The target was an HTH araC/xylS-type domain-containing protein from Actinomycetes.

Target sequence: MVEAMHDNLGDSFTADDMARTAVFSKYHFIRLFRQTTGVTPGRFLAALRIQEAQRLLLATDLSVAEISQRVGYASVGTFSSRFKLRVGLSPSAYREQACSSGTA

Starting minibinder: PTELERAQRARQRYGRQIERALRRIIRLIRRGASAAALRRAERRLVRILRRARPVARIVFAGEPPSSDDDEEDKEVLRILERAGFNQ

Co-folded model of the target and the binder:
């Protein structure tokens, strides 16, 4: 919001009054994010979740279901589908690939 | 180490910065903070997003548009609502 109205000398109108009517909304955030980065916040969030899931799969013993919940998916099925789409392997196969390399 | 691998690491750092900036904005809204405070917090978020733009270009360069982009953003909206961002 522009501060031009803070020059009002009366006590009945202030910059704070303007702010209470110009709310930063979650919908404004969505548009701002897309316009500024060129990517939707949903795609950005999904990519972050998958990257963290890859780390947990390799660094911990947590089950796929536990990892799904930790990175924010309500459903293991949704998680597994999104993981395979972005990584090219299911979460189990991704972990197995790394563990097979190190089993010797 | 490739440019893609460096960009993926930077994406994680910007993700954390974006989350912190959003949590600050949500806190300010819940407290009824002044317009000036909210605008300063928004400018900080915009600066972070601008720095993340080149990284986003690299990381998402090969990805086709998803038919479910709107559904993914609905998930973000639900997350923000649970965090207290109700408008």
């Amino acid at each position: 919001m522009v501060e031009a109205m803070h020059d009002n000398l009366g006590d009945s109108f202030t910059a704070d009054d303007m702010a209470r009517t110009a709310v930063f909304s979650k919908y404004h955030f969505i548009r701002l994010f897309r316009q500024t980065t060129g990517v939707t916040p949903g795609r950005f969030l999904a990519a972050l979740r998958i990257q963290e899931a890859q780390r947990l799969l390799l660094a911990t013993d947590l089950s796929v279901a536990e990892i799904s919940q930790r990175v924010g998916y309500a459903s293991v099925g949704t998680f597994s589908s999104r993981f395979k789409l972005r990584v090219g392997l299911s979460p189990s196969a991704y972990r197995e690939q790394a563990c097979s390399s190190g089993t010797a | 180490p490739t440019e893609l691998e460096r960009a993926q690491r930077a994406r994680q750092r910007y993700g954390r910065q974006i989350e912190r900036a959003l949590r600050r904005i949500i806190r300010l809204i819940r407290r009824g903070a002044s317009a000036a405070a909210l605008r300063r917090a928004e400018r900080r978020l915009v600066r972070i997003l601008r720095r993340a733009r080149p990284v986003a270009r690299i990381v998402f360069a090969g990805e086709p548009p998803s038919s479910d982009d709107d559904e993914e953003d609905k998930e973000v909206l639900r997350i923000l609502e649970r965090a207290g961002f109700n408008q």

All structures and outcomes here were computed, and none was measured.

The first trial combined the binder edits A52->L and E72->L, and computed binding went up. In helix 2, A52 had made no lasting contact, whereas leucine reached target T37 and F44. In helix 3, L72 gave up the glutamate's salt bridge to target R82 but still lay against it and G42, adding R43 and A46. Extra nonpolar contact probably helped, though neither edit was tested alone. This design became the current lead.

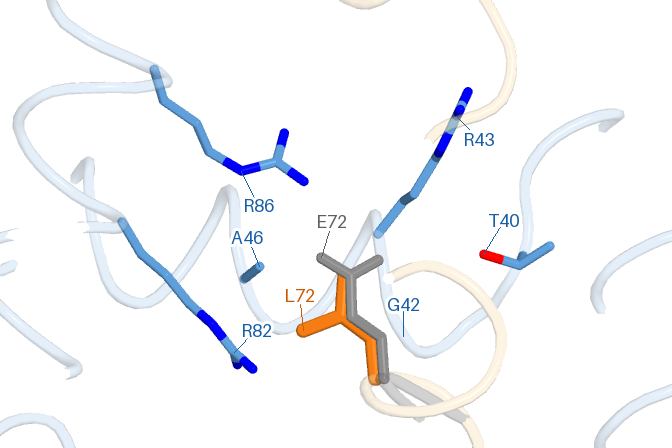
E72->L near target G42, R43, A46 and R82, with the old side chain gray, the new one orange and target residues blue. Only one of the repeated predictions is pictured each time, with dashes for its possible hydrogen bonds; the description keeps to bonds found in a majority of the models.

Next, E42->I in helix 2 was predicted to diminish binding sharply. The glutamate had hydrogen-bonded to target H28, which isoleucine cannot do. The variant could not be placed reliably on the target, however, so the cause remained uncertain. The edit was dropped.

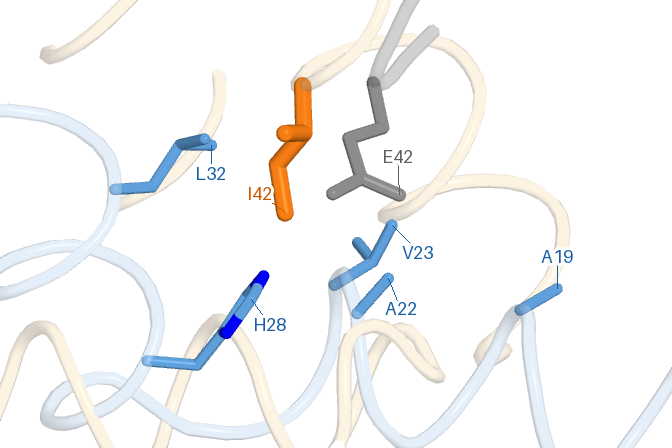
E42->I near target V23, H28 and L32, with the variant overlaid on the earlier pose.

For L49->E, also in helix 2, the predicted effect was strongly negative. Leucine had rested against target L32, F33, T36 and T37. Glutamate kept all but L32, while binder I18 and F60 lost contact with target F44. Burying a charge in this largely nonpolar patch was probably costly, and the current lead kept its leucine.

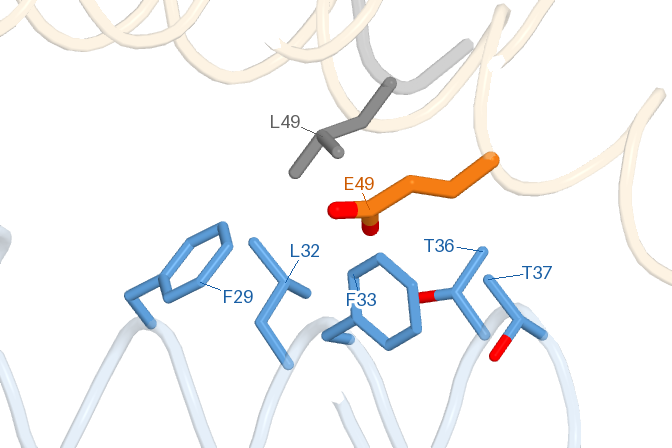
L49->E beside target L32, F33, T36 and T37.

With E75->P, computed binding went down steeply. Salt bridges to target R49 and R82 vanished, proline found no steady partner, and the binder shifted on the target. Proline also lacks the backbone NH that a helix relies on, so distortion of helix 3 may have compounded the lost charge pairing. The edit was discarded.

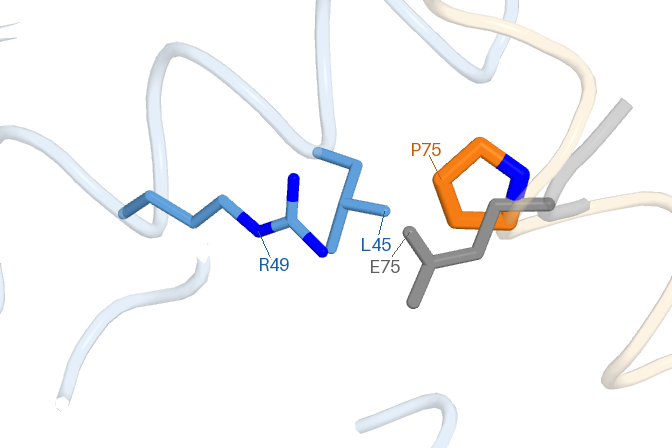
E75->P near target L45 and R49, with the old binder overlaid on the new pose.

The edit F85->W, in the binder's C-terminal loop, was predicted to be beneficial. Phenylalanine had lain against target F24, S25 and K26. Tryptophan preserved those contacts, extended to F29 and hydrogen-bonded to the backbone of F24. Its larger ring and indole NH apparently suited a site offering both aromatic surface and a backbone acceptor. Binder R53 also gained a hydrogen bond to the backbone of target Q35. This variant became the current lead.

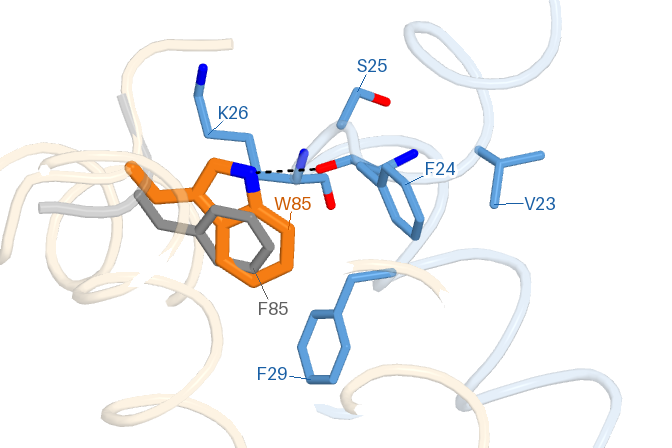
F85->W against target F24, S25, K26 and F29.

Pairing R11->M with E42->I was predicted to be neutral. In helix 1, methionine retained contact with target F44 and L48 and added A47, but lost the hydrogen bond to Q51, a residue to which binder Q12 now bonded. I42 traded the bond to target H28 for contact with A15, while staying against F24. That bond was thus dispensable in this setting, and the contacts did not explain why isoleucine had fared so differently before. Neither edit was kept.

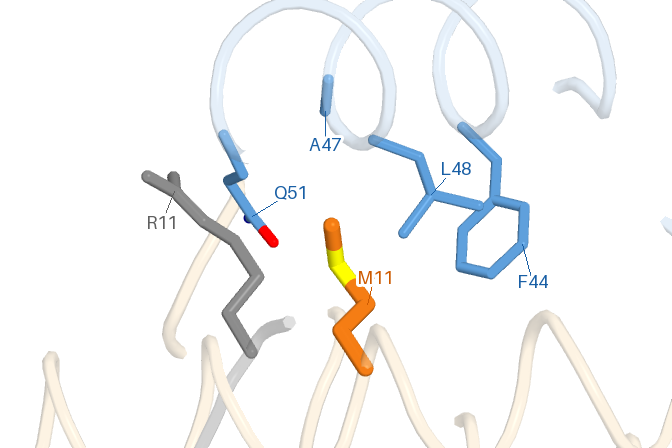
R11->M beside target F44, A47, L48 and Q51.

The predicted effect of L45->M with E63->L was negative. Methionine in helix 2 met target F29, just as leucine had. In the loop after that helix, E63 had formed a salt bridge with target R86 and a backbone hydrogen bond to R43, whereas L63 only grazed R43. Losing those polar links was a plausible cause, although the methionine may have contributed. The current lead stood.

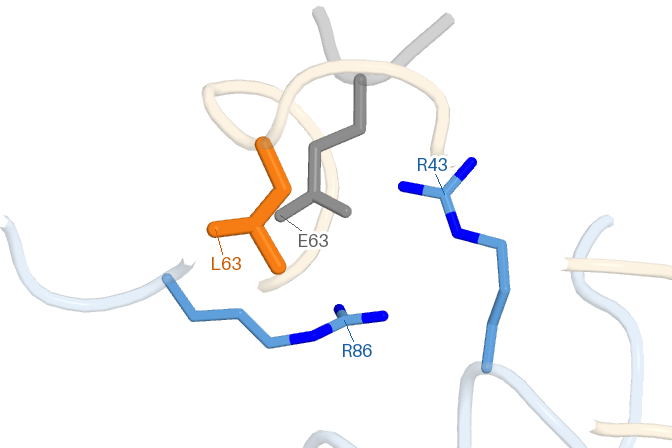
E63->L near target R43 and R86.

When R11->M was combined with Q87->N, computed binding stayed about level. M11 again lay on target F44, A47 and L48, with binder Q12 taking over the hydrogen bond to Q51. At the binder's C-terminus, asparagine maintained the backbone pairing with target K26. Such compensation may explain the tolerance, and the pair was not adopted.

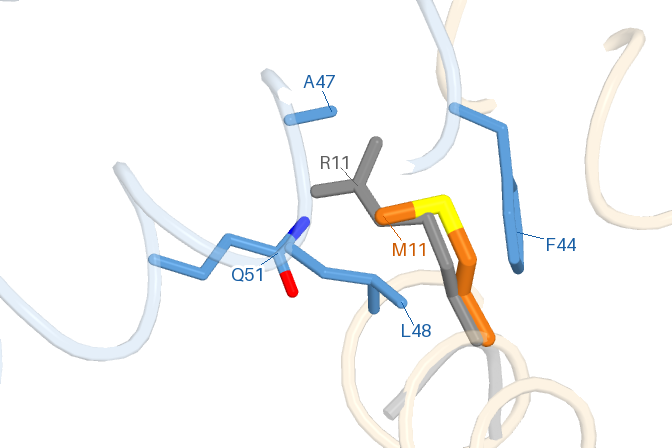
R11->M among target F44, A47, L48 and Q51.

L49->Y was predicted to be highly deleterious. Tyrosine touched target F29 and L32 in addition to leucine's F33, T36 and T37. Meanwhile, binder I18 lost target F33, R11 lost target L48, and R53 lost its bond to target Q35. The bulky ring probably displaced its neighbours, showing that a side chain can touch more of the target while the interface suffers. Leucine stayed.

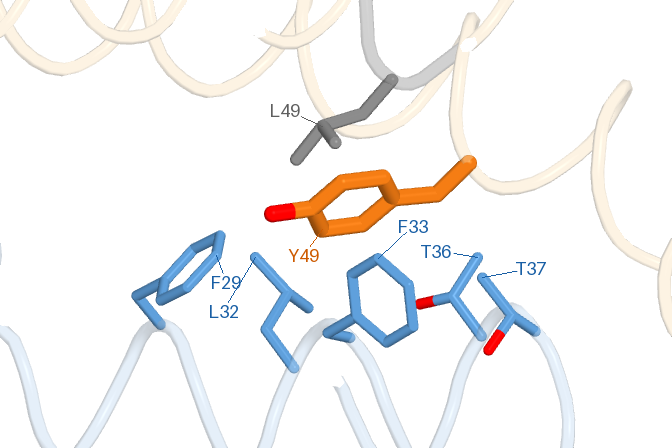
L49->Y with target F29, L32, F33, T36 and T37.

On its own, Q87->N left computed binding essentially unchanged. The shorter amide kept the backbone bonds to target K26 and added a hydrogen bond to the backbone of T21, but binder W85 lost its bond to target F24. The gain and loss may have cancelled, and the current lead retained Q87.

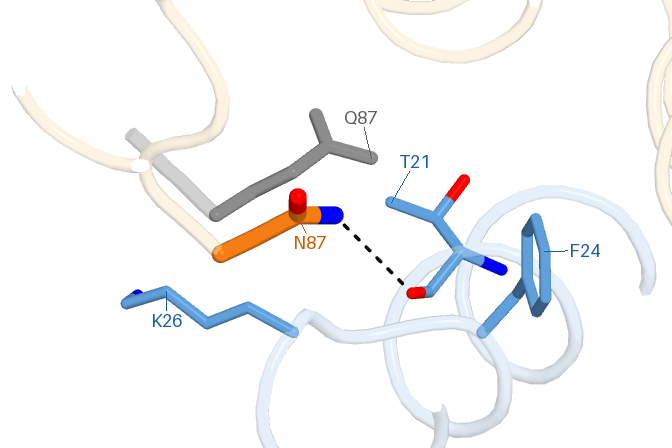
Q87->N near target T21, F24 and K26.

Computed binding went down with Q8->N in helix 1. Both residues made a backbone hydrogen bond with target Q51, so the contacts offered no explanation. Asparagine's weaker preference for helices was one possibility. The edit was set aside.

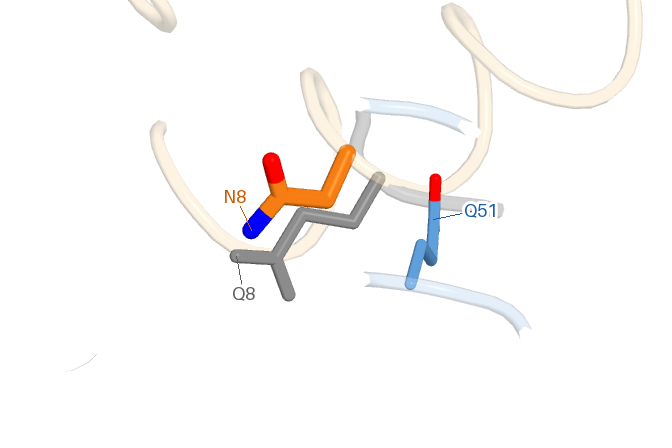
Q8->N next to target Q51.

F60->Q, in helix 2, proved neutral in the prediction. The ring had covered target V39, R43, F44 and A47, while glutamine merely brushed G38 and V39. Binder Q12 gained a hydrogen bond to target Q51, which may have offset some of the loss. Despite its broad footprint, the ring appeared replaceable, though the current lead kept it.

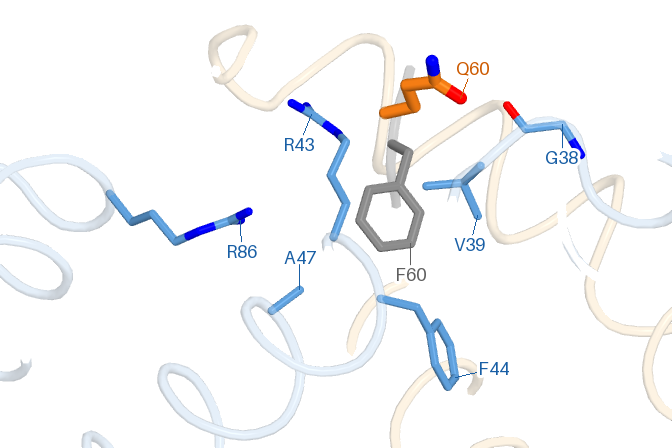
F60->Q near target G38, V39, R43, F44 and A47.

Together, L80->F and E81->K in helix 3 were predicted to diminish binding. F80 held leucine's contact with target F29 and added K26, but K81 lost the glutamate's salt bridge to K26 and found no replacement. Putting a positive charge near that lysine was probably unfavorable. Crowding by the new ring was also possible, since binder V76 lost target I30. Both edits were dropped.

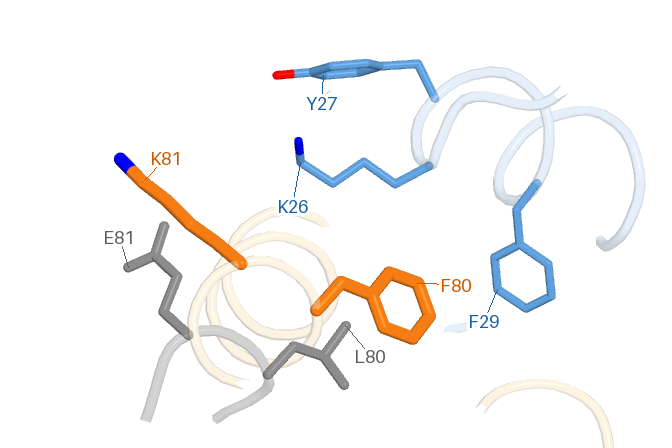
L80->F and E81->K near target K26, Y27 and F29.

The helix 2 edits L38->M and R39->W had little net effect on computed binding. Both original residues had leaned on target F24. Methionine only skimmed F24 and T21, and tryptophan scarcely reached T21, which suggested that these contacts were peripheral. The current lead was unchanged.

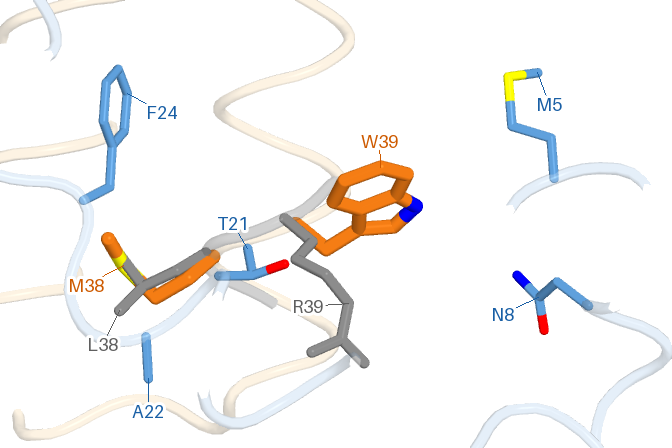
L38->M and R39->W near target T21, A22 and F24, with the old binder overlaid on the new pose.

For F60->V with N86->Y, the predicted effect was markedly negative. Of the ring's target partners, valine retained only V39, and binder I18 lost target F33 and F44. In the C-terminal loop, Y86 made a backbone hydrogen bond to target K26, which asparagine had hardly touched. Since glutamine had been tolerated at position 60, ring loss alone was an unlikely explanation. Valine's poor fit to helices or the new tyrosine may have been responsible, and neither was kept.

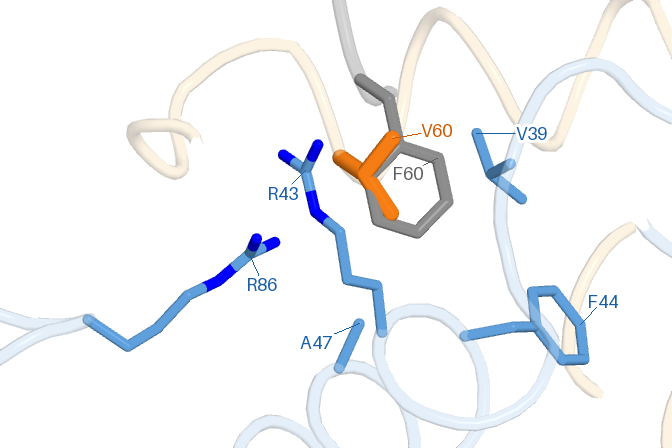
F60->V near target V39, R43, F44 and A47.

L45->F with L72->M sent computed binding far down. F45 still met only target F29, while M72 added target L45 to leucine's G42 and A46. Elsewhere, binder F60 lost target F44 and binder V76 lost target I30. The larger or longer side chains may have unsettled the surrounding packing, but their effects could not be separated. The current lead remained in place.

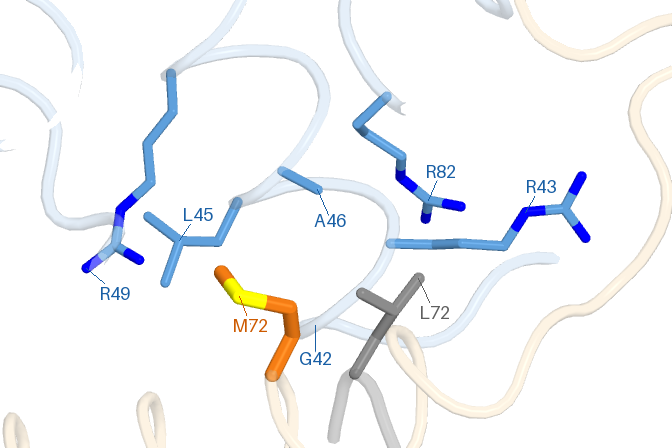
L72->M near target G42, L45 and A46.

The best design overall carried A52->L, E72->L and F85->W. These edits were predicted to boost binding greatly over the start, and the modelled interface was confident.

Final minibinder: PTELERAQRARQRYGRQIERALRRIIRLIRRGASAAALRRAERRLVRILRRLRPVARIVFAGEPPSSDDDELDKEVLRILERAGWNQ

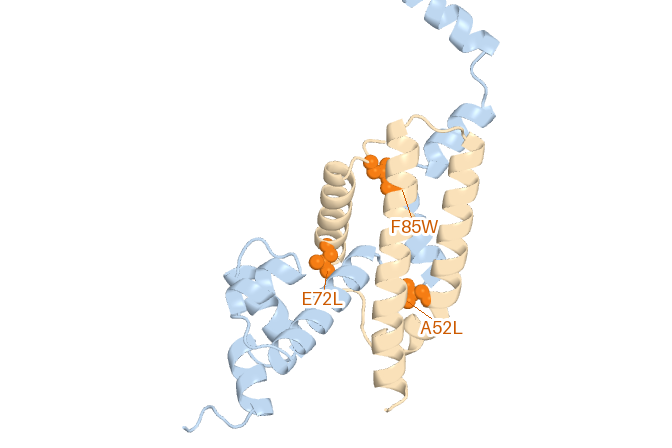
The final complex, with the target pale blue, the binder pale orange and side chains that differ from the start as orange spheres.

For this target, the predictions favor well-fitted nonpolar side chains over F29, F33, T37 and F44. On the binder, that means leucine at 49, with I18, L45 and L52 around it. They also favor L72 against target G42 and A46, introduced together with L52, and tryptophan at 85 for both packing and a hydrogen bond to the backbone of target F24. Acidic residues are best retained at binder positions 63, 75 and 81, facing target R86, R49 and K26, although each was replaced only alongside another edit or by proline. Binder positions 11, 38, 39, 60 and 87 accepted some substitutions without gain, while 42 depended on context. The predictions argue against charge or aromatic bulk at 49, proline at 75 and asparagine at 8, and they urge caution with reversing the charge at 81 or replacing L45.